# Fitting a minibinder to a bacterial amidase

The site on this bacterial N-acetylmuramoyl-L-alanine amidase poses a mixed chemical problem. Hydrophobic side chains from its helices lie among lysines, acidic residues and loops with exposed backbone. A binder has to cover the greasy surface without stranding the polar groups around it. All structures and binding effects described here are computed, and none is measured.

Target sequence: MTARKIDTIVIHCSATEYGNRSIFKRWHKKRGWDDVGYHFIINNSYPKKKDWYNKTPDFSSDGRIEKGRPVEIAGAHVRLHNENTVGICLVGDRTFTAKQFESLKKLVKRLSLEFKISSIKGHYEFDTAQEQGKTCPNINMVMLRKLLTDPD

Starting design, a minibinder of 66 residues: MRFFRRFKSEEDRRIVREFLRTGDAELLKKLPRYRGMSARTLFRLFFMLENVEYGLSVEDFRRLLR

A model of the two together, with the target as the first chain:
């Protein structure tokens, strides 16, 4: 049995103000996927559509890490680059919460203990994403990589 | 750039652009306003101002600076 060699973490945003694993799984299944394309989702305070539009935030959801597709299975999150990567999606579009970044740092540390991670990239840093004009995750990845590798 | 326009001199803006390109917060110490702050604190402050949604609580601000 041959396990896939995971060496890269890829950061995404949902490009929505709300969402959770269940919603993204439903959307991805409508596109023809068997499961949600990301391995992890980090929620904000708006897990449901109505939470956002009615301005009724659920603060207990903020920063919650949900498991998506099992890490043993290749994701569907970066065209032609799914085999050696783990996808993490931050719910949000251009800005995110302090708790989401805190949870992201903890998750990246955990994955780096489990796998030989050699690279942390944003979706837009891949050639196939650039060909599609994607800007996901809408974060300066030079800065984010420094934040994620800061000892504290 | 959300905080970039707060810098009036071209010299200051050049320093901020280079920081954004490299992530090297030691460059921010060249700005008189920030001379007494550590590079780590400055990096986290600027990261927060750029990427964290408006409406930061006092506790979020304290978390970043500690």

At the outset, the binder's helix 4 lies across the target's Phe101, Met143 and Leu147, with helices 2 and 5 on its flanks. Each mutant is made from the best design so far, the incumbent, and compared with it. Swaps always refer to binder residues.

## R6E

R6E, in helix 1, leaves predicted binding about the same. Neither Arg6 nor the glutamate makes lasting contact with the target, so the reversed charge has no obvious partner to attract or repel. The starting design remains the incumbent.

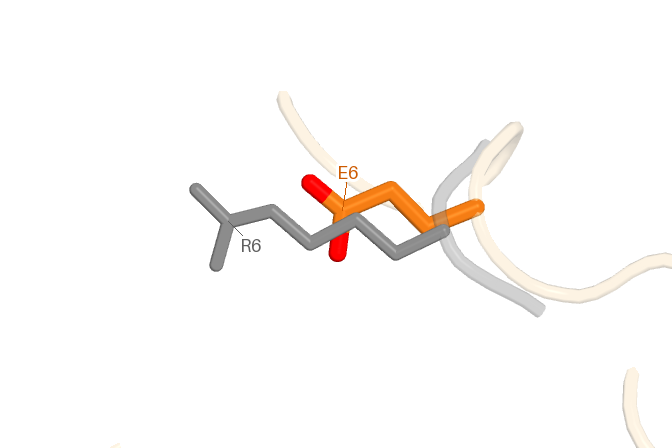
R6E, with no target residue near enough to draw; close-ups show the old side chain in gray, the new in orange and target residues in blue. In every panel, a dashed line is a polar contact in that particular model; a bond that most other predictions lack is treated as absent in the text.

## L64F and L65V

With L64F and L65V in helix 5, the mutant is predicted to bind more tightly. Neither leucine engages the target consistently, whereas the new Phe64 reaches the target's Ala98 and Val65 stays clear. A ring plausibly covers the small alanine better, although the pairing prevents crediting either swap alone. Both are carried forward.

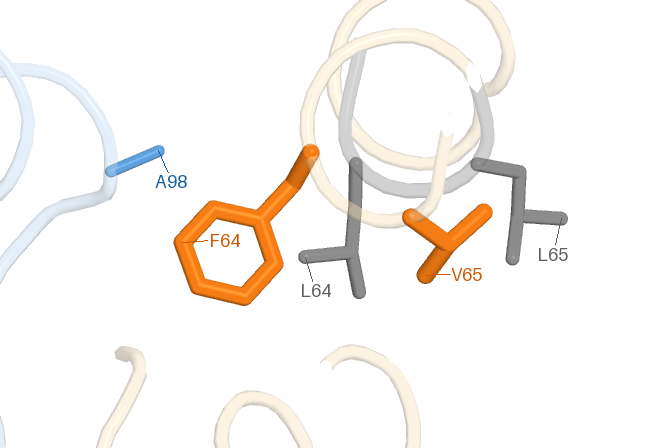
L64F and L65V, with the target's Ala98.

## F46L and R63Y

Combining F46L in helix 4 with R63Y in helix 5 gives a predicted loss. Leu46 only grazes the target's Met143, as Phe46 does. Tyr63 still lies against the target's Glu102, but a neutral ring cannot keep the arginine's salt bridge. Elsewhere, binder Phe3 gains contact with Met143, and binder Leu20 loses its backbone hydrogen bond to the target's Asn140. Either swap could be responsible, and neither is kept.

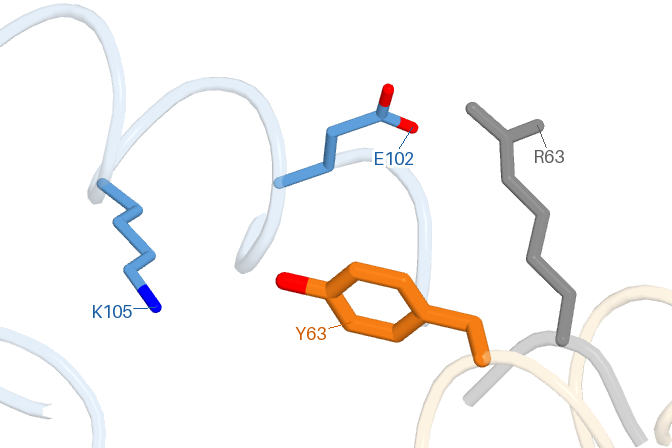
R63Y, with the target's Glu102 and Lys105.

## F43R

F43R, in helix 4, is predicted to bind much more weakly. Phe43 rests against the target's Met143, Lys146 and Leu147. Arginine retains Met143 and Lys146 but gives up Leu147, and it pairs with the target's Asp150 while binder Arg40 and Arg44 lose their salt bridges there. Binder Phe47 and Asn51 pick up the target's Ile139, but that apparently cannot offset the lost aromatic cover and displaced charge pairs.

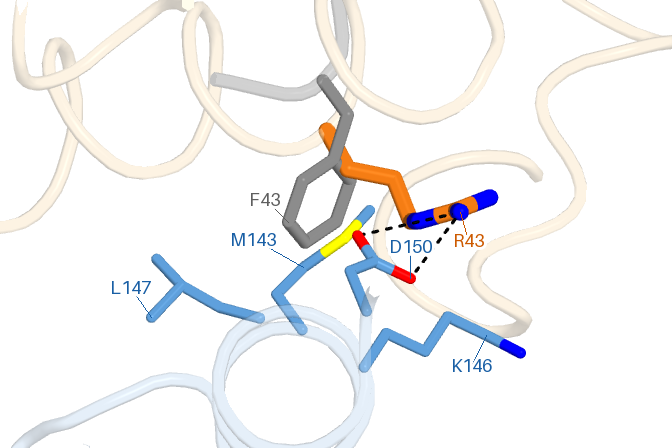
F43R, with the target's Met143, Lys146, Leu147 and Asp150.

## F47R

A large predicted loss follows F47R, also in helix 4. Phe47 sits among the target's Phe101, Met143, Leu144 and Leu147, the hydrophobic center of the site. The mutant cannot be placed reliably, so its contacts are unknown. Burying a charge among those side chains would probably be costly.

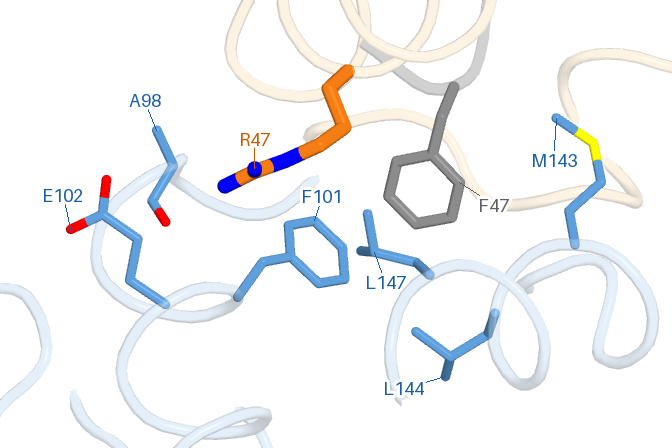
F47R laid onto the incumbent's pose, with the target's Phe101, Met143, Leu144 and Leu147 among the residues drawn.

## F46N

F46N, in helix 4, is predicted to weaken binding greatly. Phe46 merely brushes the target's Met143, yet with asparagine no dependable arrangement of the complex emerges. So marginal a contact does not explain the result. The ring may support the binder's own fold, a role that a small polar amide would fill poorly.

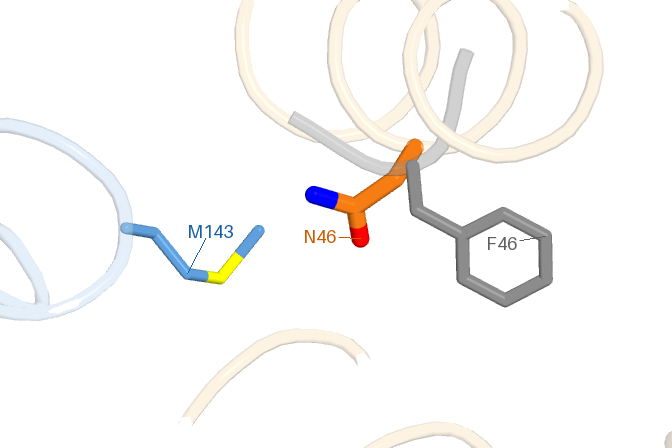
F46N laid onto the incumbent's pose, with the target's Met143.

## R21E

Predicted binding is essentially unchanged by R21E in helix 2. Arginine and glutamate both just skim the target's Val142, so this edge position seems indifferent to the sign of its charge. The incumbent stays.

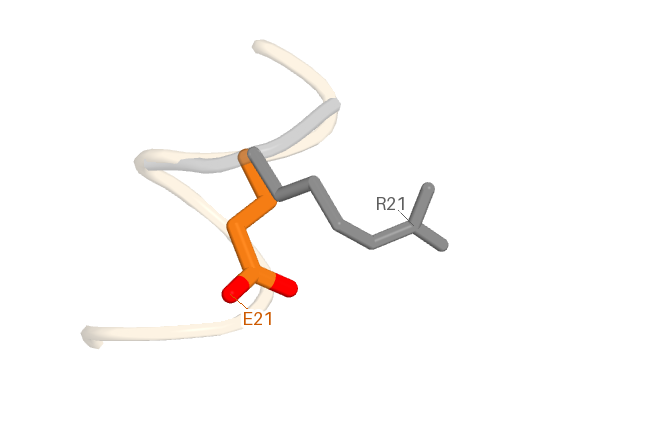
R21E, with no target residue close enough to show.

## L20Q and F43E

The mutant carrying L20Q in helix 2 and F43E in helix 4 is predicted to bind more weakly. Gln20 preserves the backbone hydrogen bond to the target's Asn140. Glu43 forms a salt bridge with the target's Lys146 but abandons Met143 and Leu147. Binder Arg40 settles against Asp150 and loses a hydrogen bond to the backbone of the target's Pro151, while binder Phe47 gains Ile139. As with F43R, a charge pair seems a poor trade for hydrophobic cover, though L20Q may share the blame.

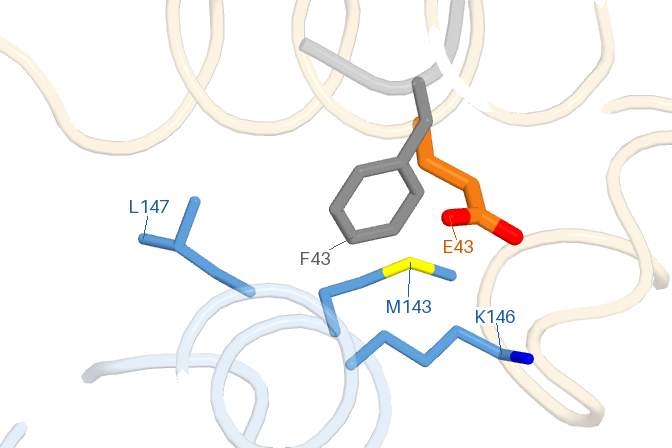
F43E, with the target's Met143, Lys146 and Leu147.

## F19L and R63A

Together, F19L in helix 2 and R63A in helix 5 bring a large predicted loss. Phe19 leans on the target's Met143, which the shorter leucine no longer holds. Ala63 hardly reaches the target's Glu102 and cannot form the salt bridge. Both flanks of the interface are trimmed at once, so the cost cannot be apportioned.

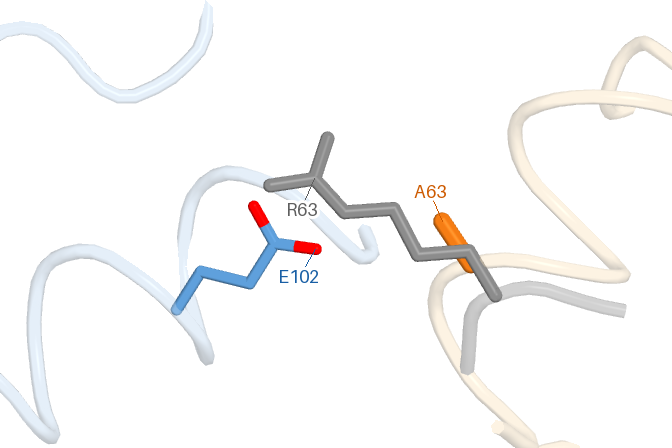
R63A, with the target's Glu102.

## M48L

M48L, in helix 4, yields a predicted gain. Neither methionine nor leucine stays in touch with the target, so the contacts offer no explanation. Leucine is less flexible and suits helices, and it might steady the segment bearing binder Phe43 and Phe47. This mutant becomes the incumbent.

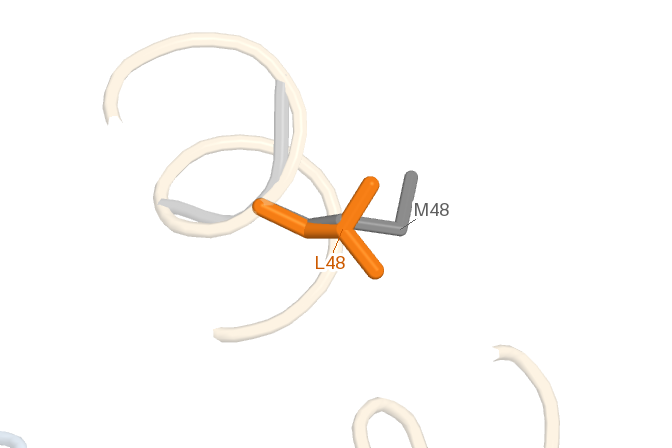
M48L, with no target residue within drawing range.

## L20M and R40F

With L20M in helix 2 and R40F in helix 4, binding is predicted to be far weaker. In the incumbent, the Leu20 backbone bonds to the target's Asn140, while Arg40 pairs with Asp150 and donates a hydrogen bond to the Pro151 backbone. The mutant's placement is too uncertain to read contacts from. Phenylalanine can supply neither of the arginine's polar interactions, which makes it a suspect, but the swaps are not separated.

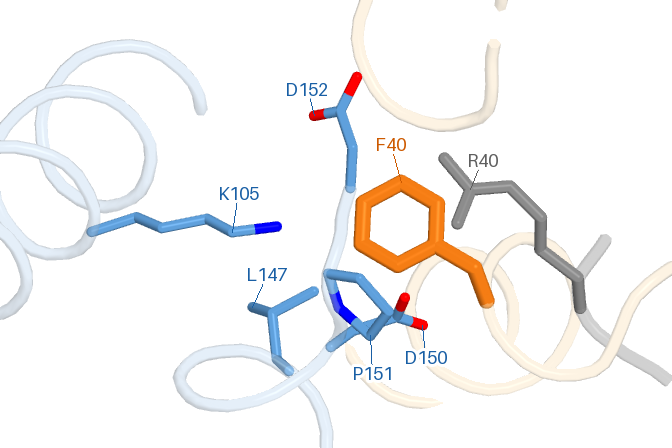
R40F, with the target's Lys105, Leu147, Asp150, Pro151 and Asp152.

## L20K

On its own, L20K in helix 2 is predicted to bind more weakly. The backbone hydrogen bond to the target's Asn140 survives, which points to the side chain. Leucine's branched hydrocarbon may fit beside the target's Met143 better than lysine does. That would be consistent with the glutamine and methionine mutants, though both carry another swap.

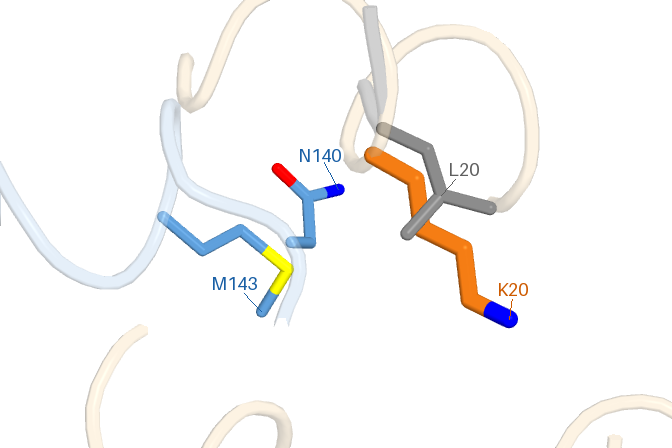
L20K, with the target's Asn140 and Met143.

## F47V

F47V, in helix 4, produces a large predicted loss. Valine loses the target's Phe101 and Leu144 and scarcely reaches Met143 and Leu147. Binder Asn51 also comes away from Phe101, and binder Val52 from the target's Thr97 and Ala98. Taken with F47R, this suggests that the position needs both bulk and hydrophobicity.

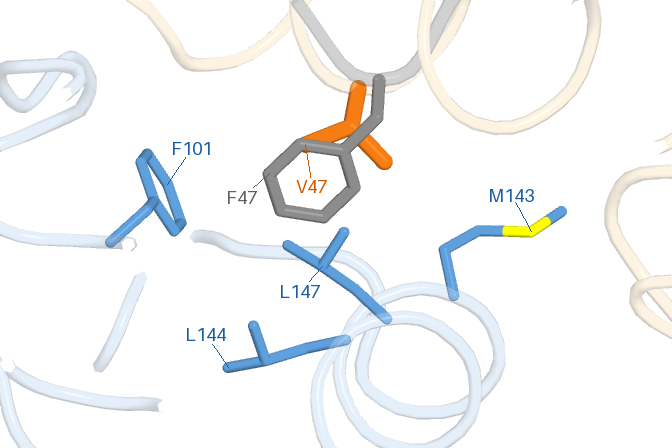
F47V, with the target's Phe101, Met143, Leu144 and Leu147.

## E53R

The mutant with E53R, in the loop after helix 4, is predicted to bind more weakly. Arginine keeps the main-chain hydrogen bond with the target's Phe96 and adds a salt bridge to the target's Glu17. However, the glutamate's close fit against Phe96 and Thr97 goes, and binder Phe64 leaves the target's Ala98. An exposed salt bridge competes with water and may be worth less than that packing.

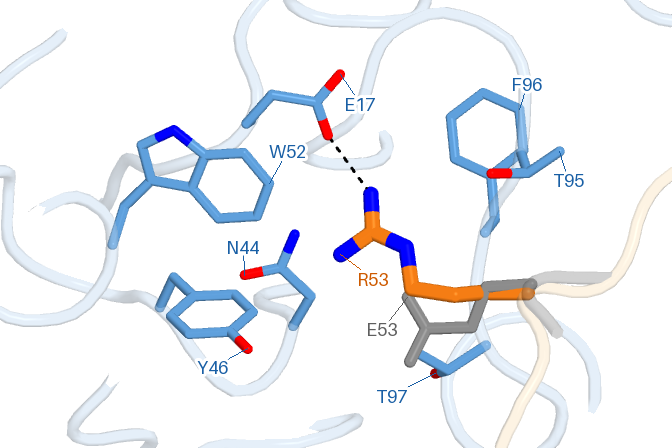
E53R, with the target's Glu17, Phe96 and Thr97 among the residues drawn.

## F43P

Predicted binding falls steeply with F43P in helix 4. No trustworthy model of the complex results. Proline removes the ring that covers the target's Met143, Lys146 and Leu147, and because it lacks a backbone amide hydrogen it probably disturbs the helix too.

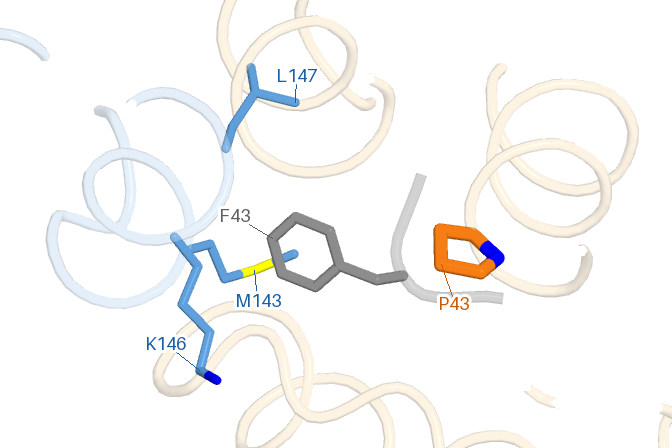
F43P laid onto the incumbent's pose, with the target's Met143, Lys146 and Leu147.

## F3L

F3L, in helix 1, is predicted to bind more tightly. Neither side chain holds a contact with the target, though binder Arg63 now lies more closely against the target's Glu102. The effect is presumably indirect, and the contacts do not reveal its route. The swap joins the incumbent.

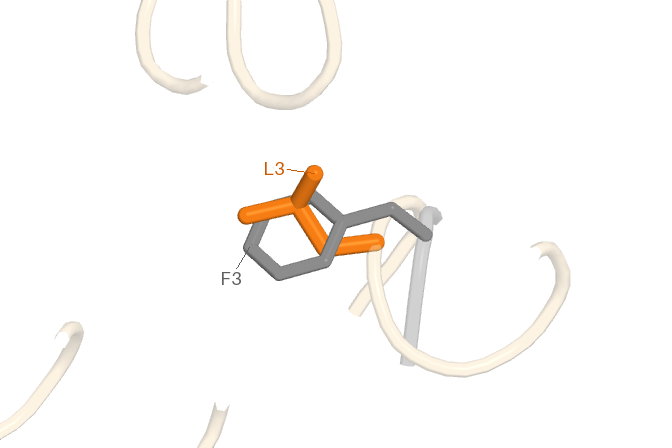
F3L, with no target residue near enough to appear.

## R44E and V52L

Pairing R44E in helix 4 with V52L in the following loop causes a large predicted loss. Arg44 lies against the target's Leu147 and pairs with Asp150, despite sitting near the like-charged Lys105. Glu44 forfeits that salt bridge and most of the Leu147 contact, while Leu52 loses valine's fit against the target's Thr97, Ala98 and Phe101.

The whole binder shifts. Its Arg40 leaves the Pro151 backbone for that of Lys146, meeting Leu147 and approaching Lys105, while its Phe43 loses Leu147 and its Arg2 loses the target's Thr95. Charge reversal and extra bulk could each contribute, and neither swap is kept.

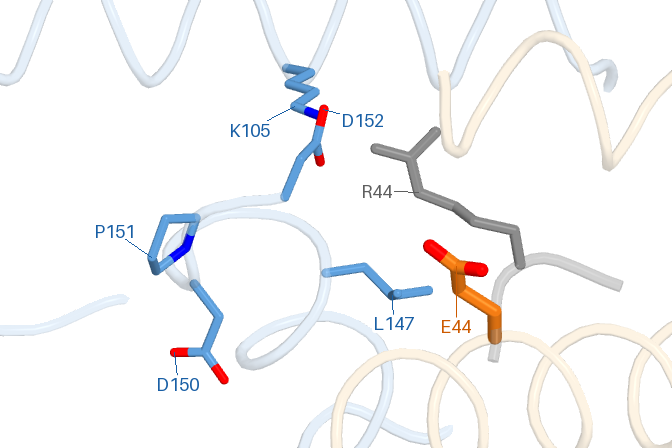
R44E, with the target's Lys105, Leu147, Asp150, Pro151 and Asp152.

## The best design and what the target favors

The best design carries F3L, M48L, L64F and L65V. It is predicted to bind much more tightly than the starting design, with a confidently modelled interface.

Its sequence: MRLFRRFKSEEDRRIVREFLRTGDAELLKKLPRYRGMSARTLFRLFFLLENVEYGLSVEDFRRFVR

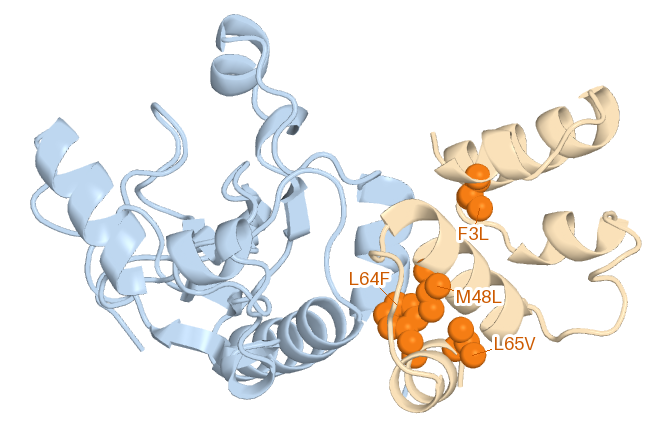
The whole final complex, with the target pale blue, the binder pale orange and side chains that differ from the start as orange spheres.

The predictions favor large aromatic side chains at binder positions 43 and 47, covering the target's hydrophobic patch around Phe101, Met143, Leu144 and Leu147. Around them, binder Phe19 and Leu20 meet Met143, Val52 fits against Thr97, Ala98 and Phe101, and Phe64 reaches Ala98 and Leu147. Away from close contact, they favor phenylalanine at 46 and leucine at 3 and 48, possibly for the binder's own structure.

At the rim, the favored design has arginines at 40 and 44 for the target's Asp150 and at 63 for Glu102, although that evidence comes from paired swaps. Backbone hydrogen bonds tie binder Asn51 and Glu53 to the target's Phe96, and binder Leu20 to Asn140. Positions 6 and 21 tolerate charge reversal. The predictions argue against charged or small residues at the central aromatic positions, proline at 43, and new salt bridges bought at the expense of close packing.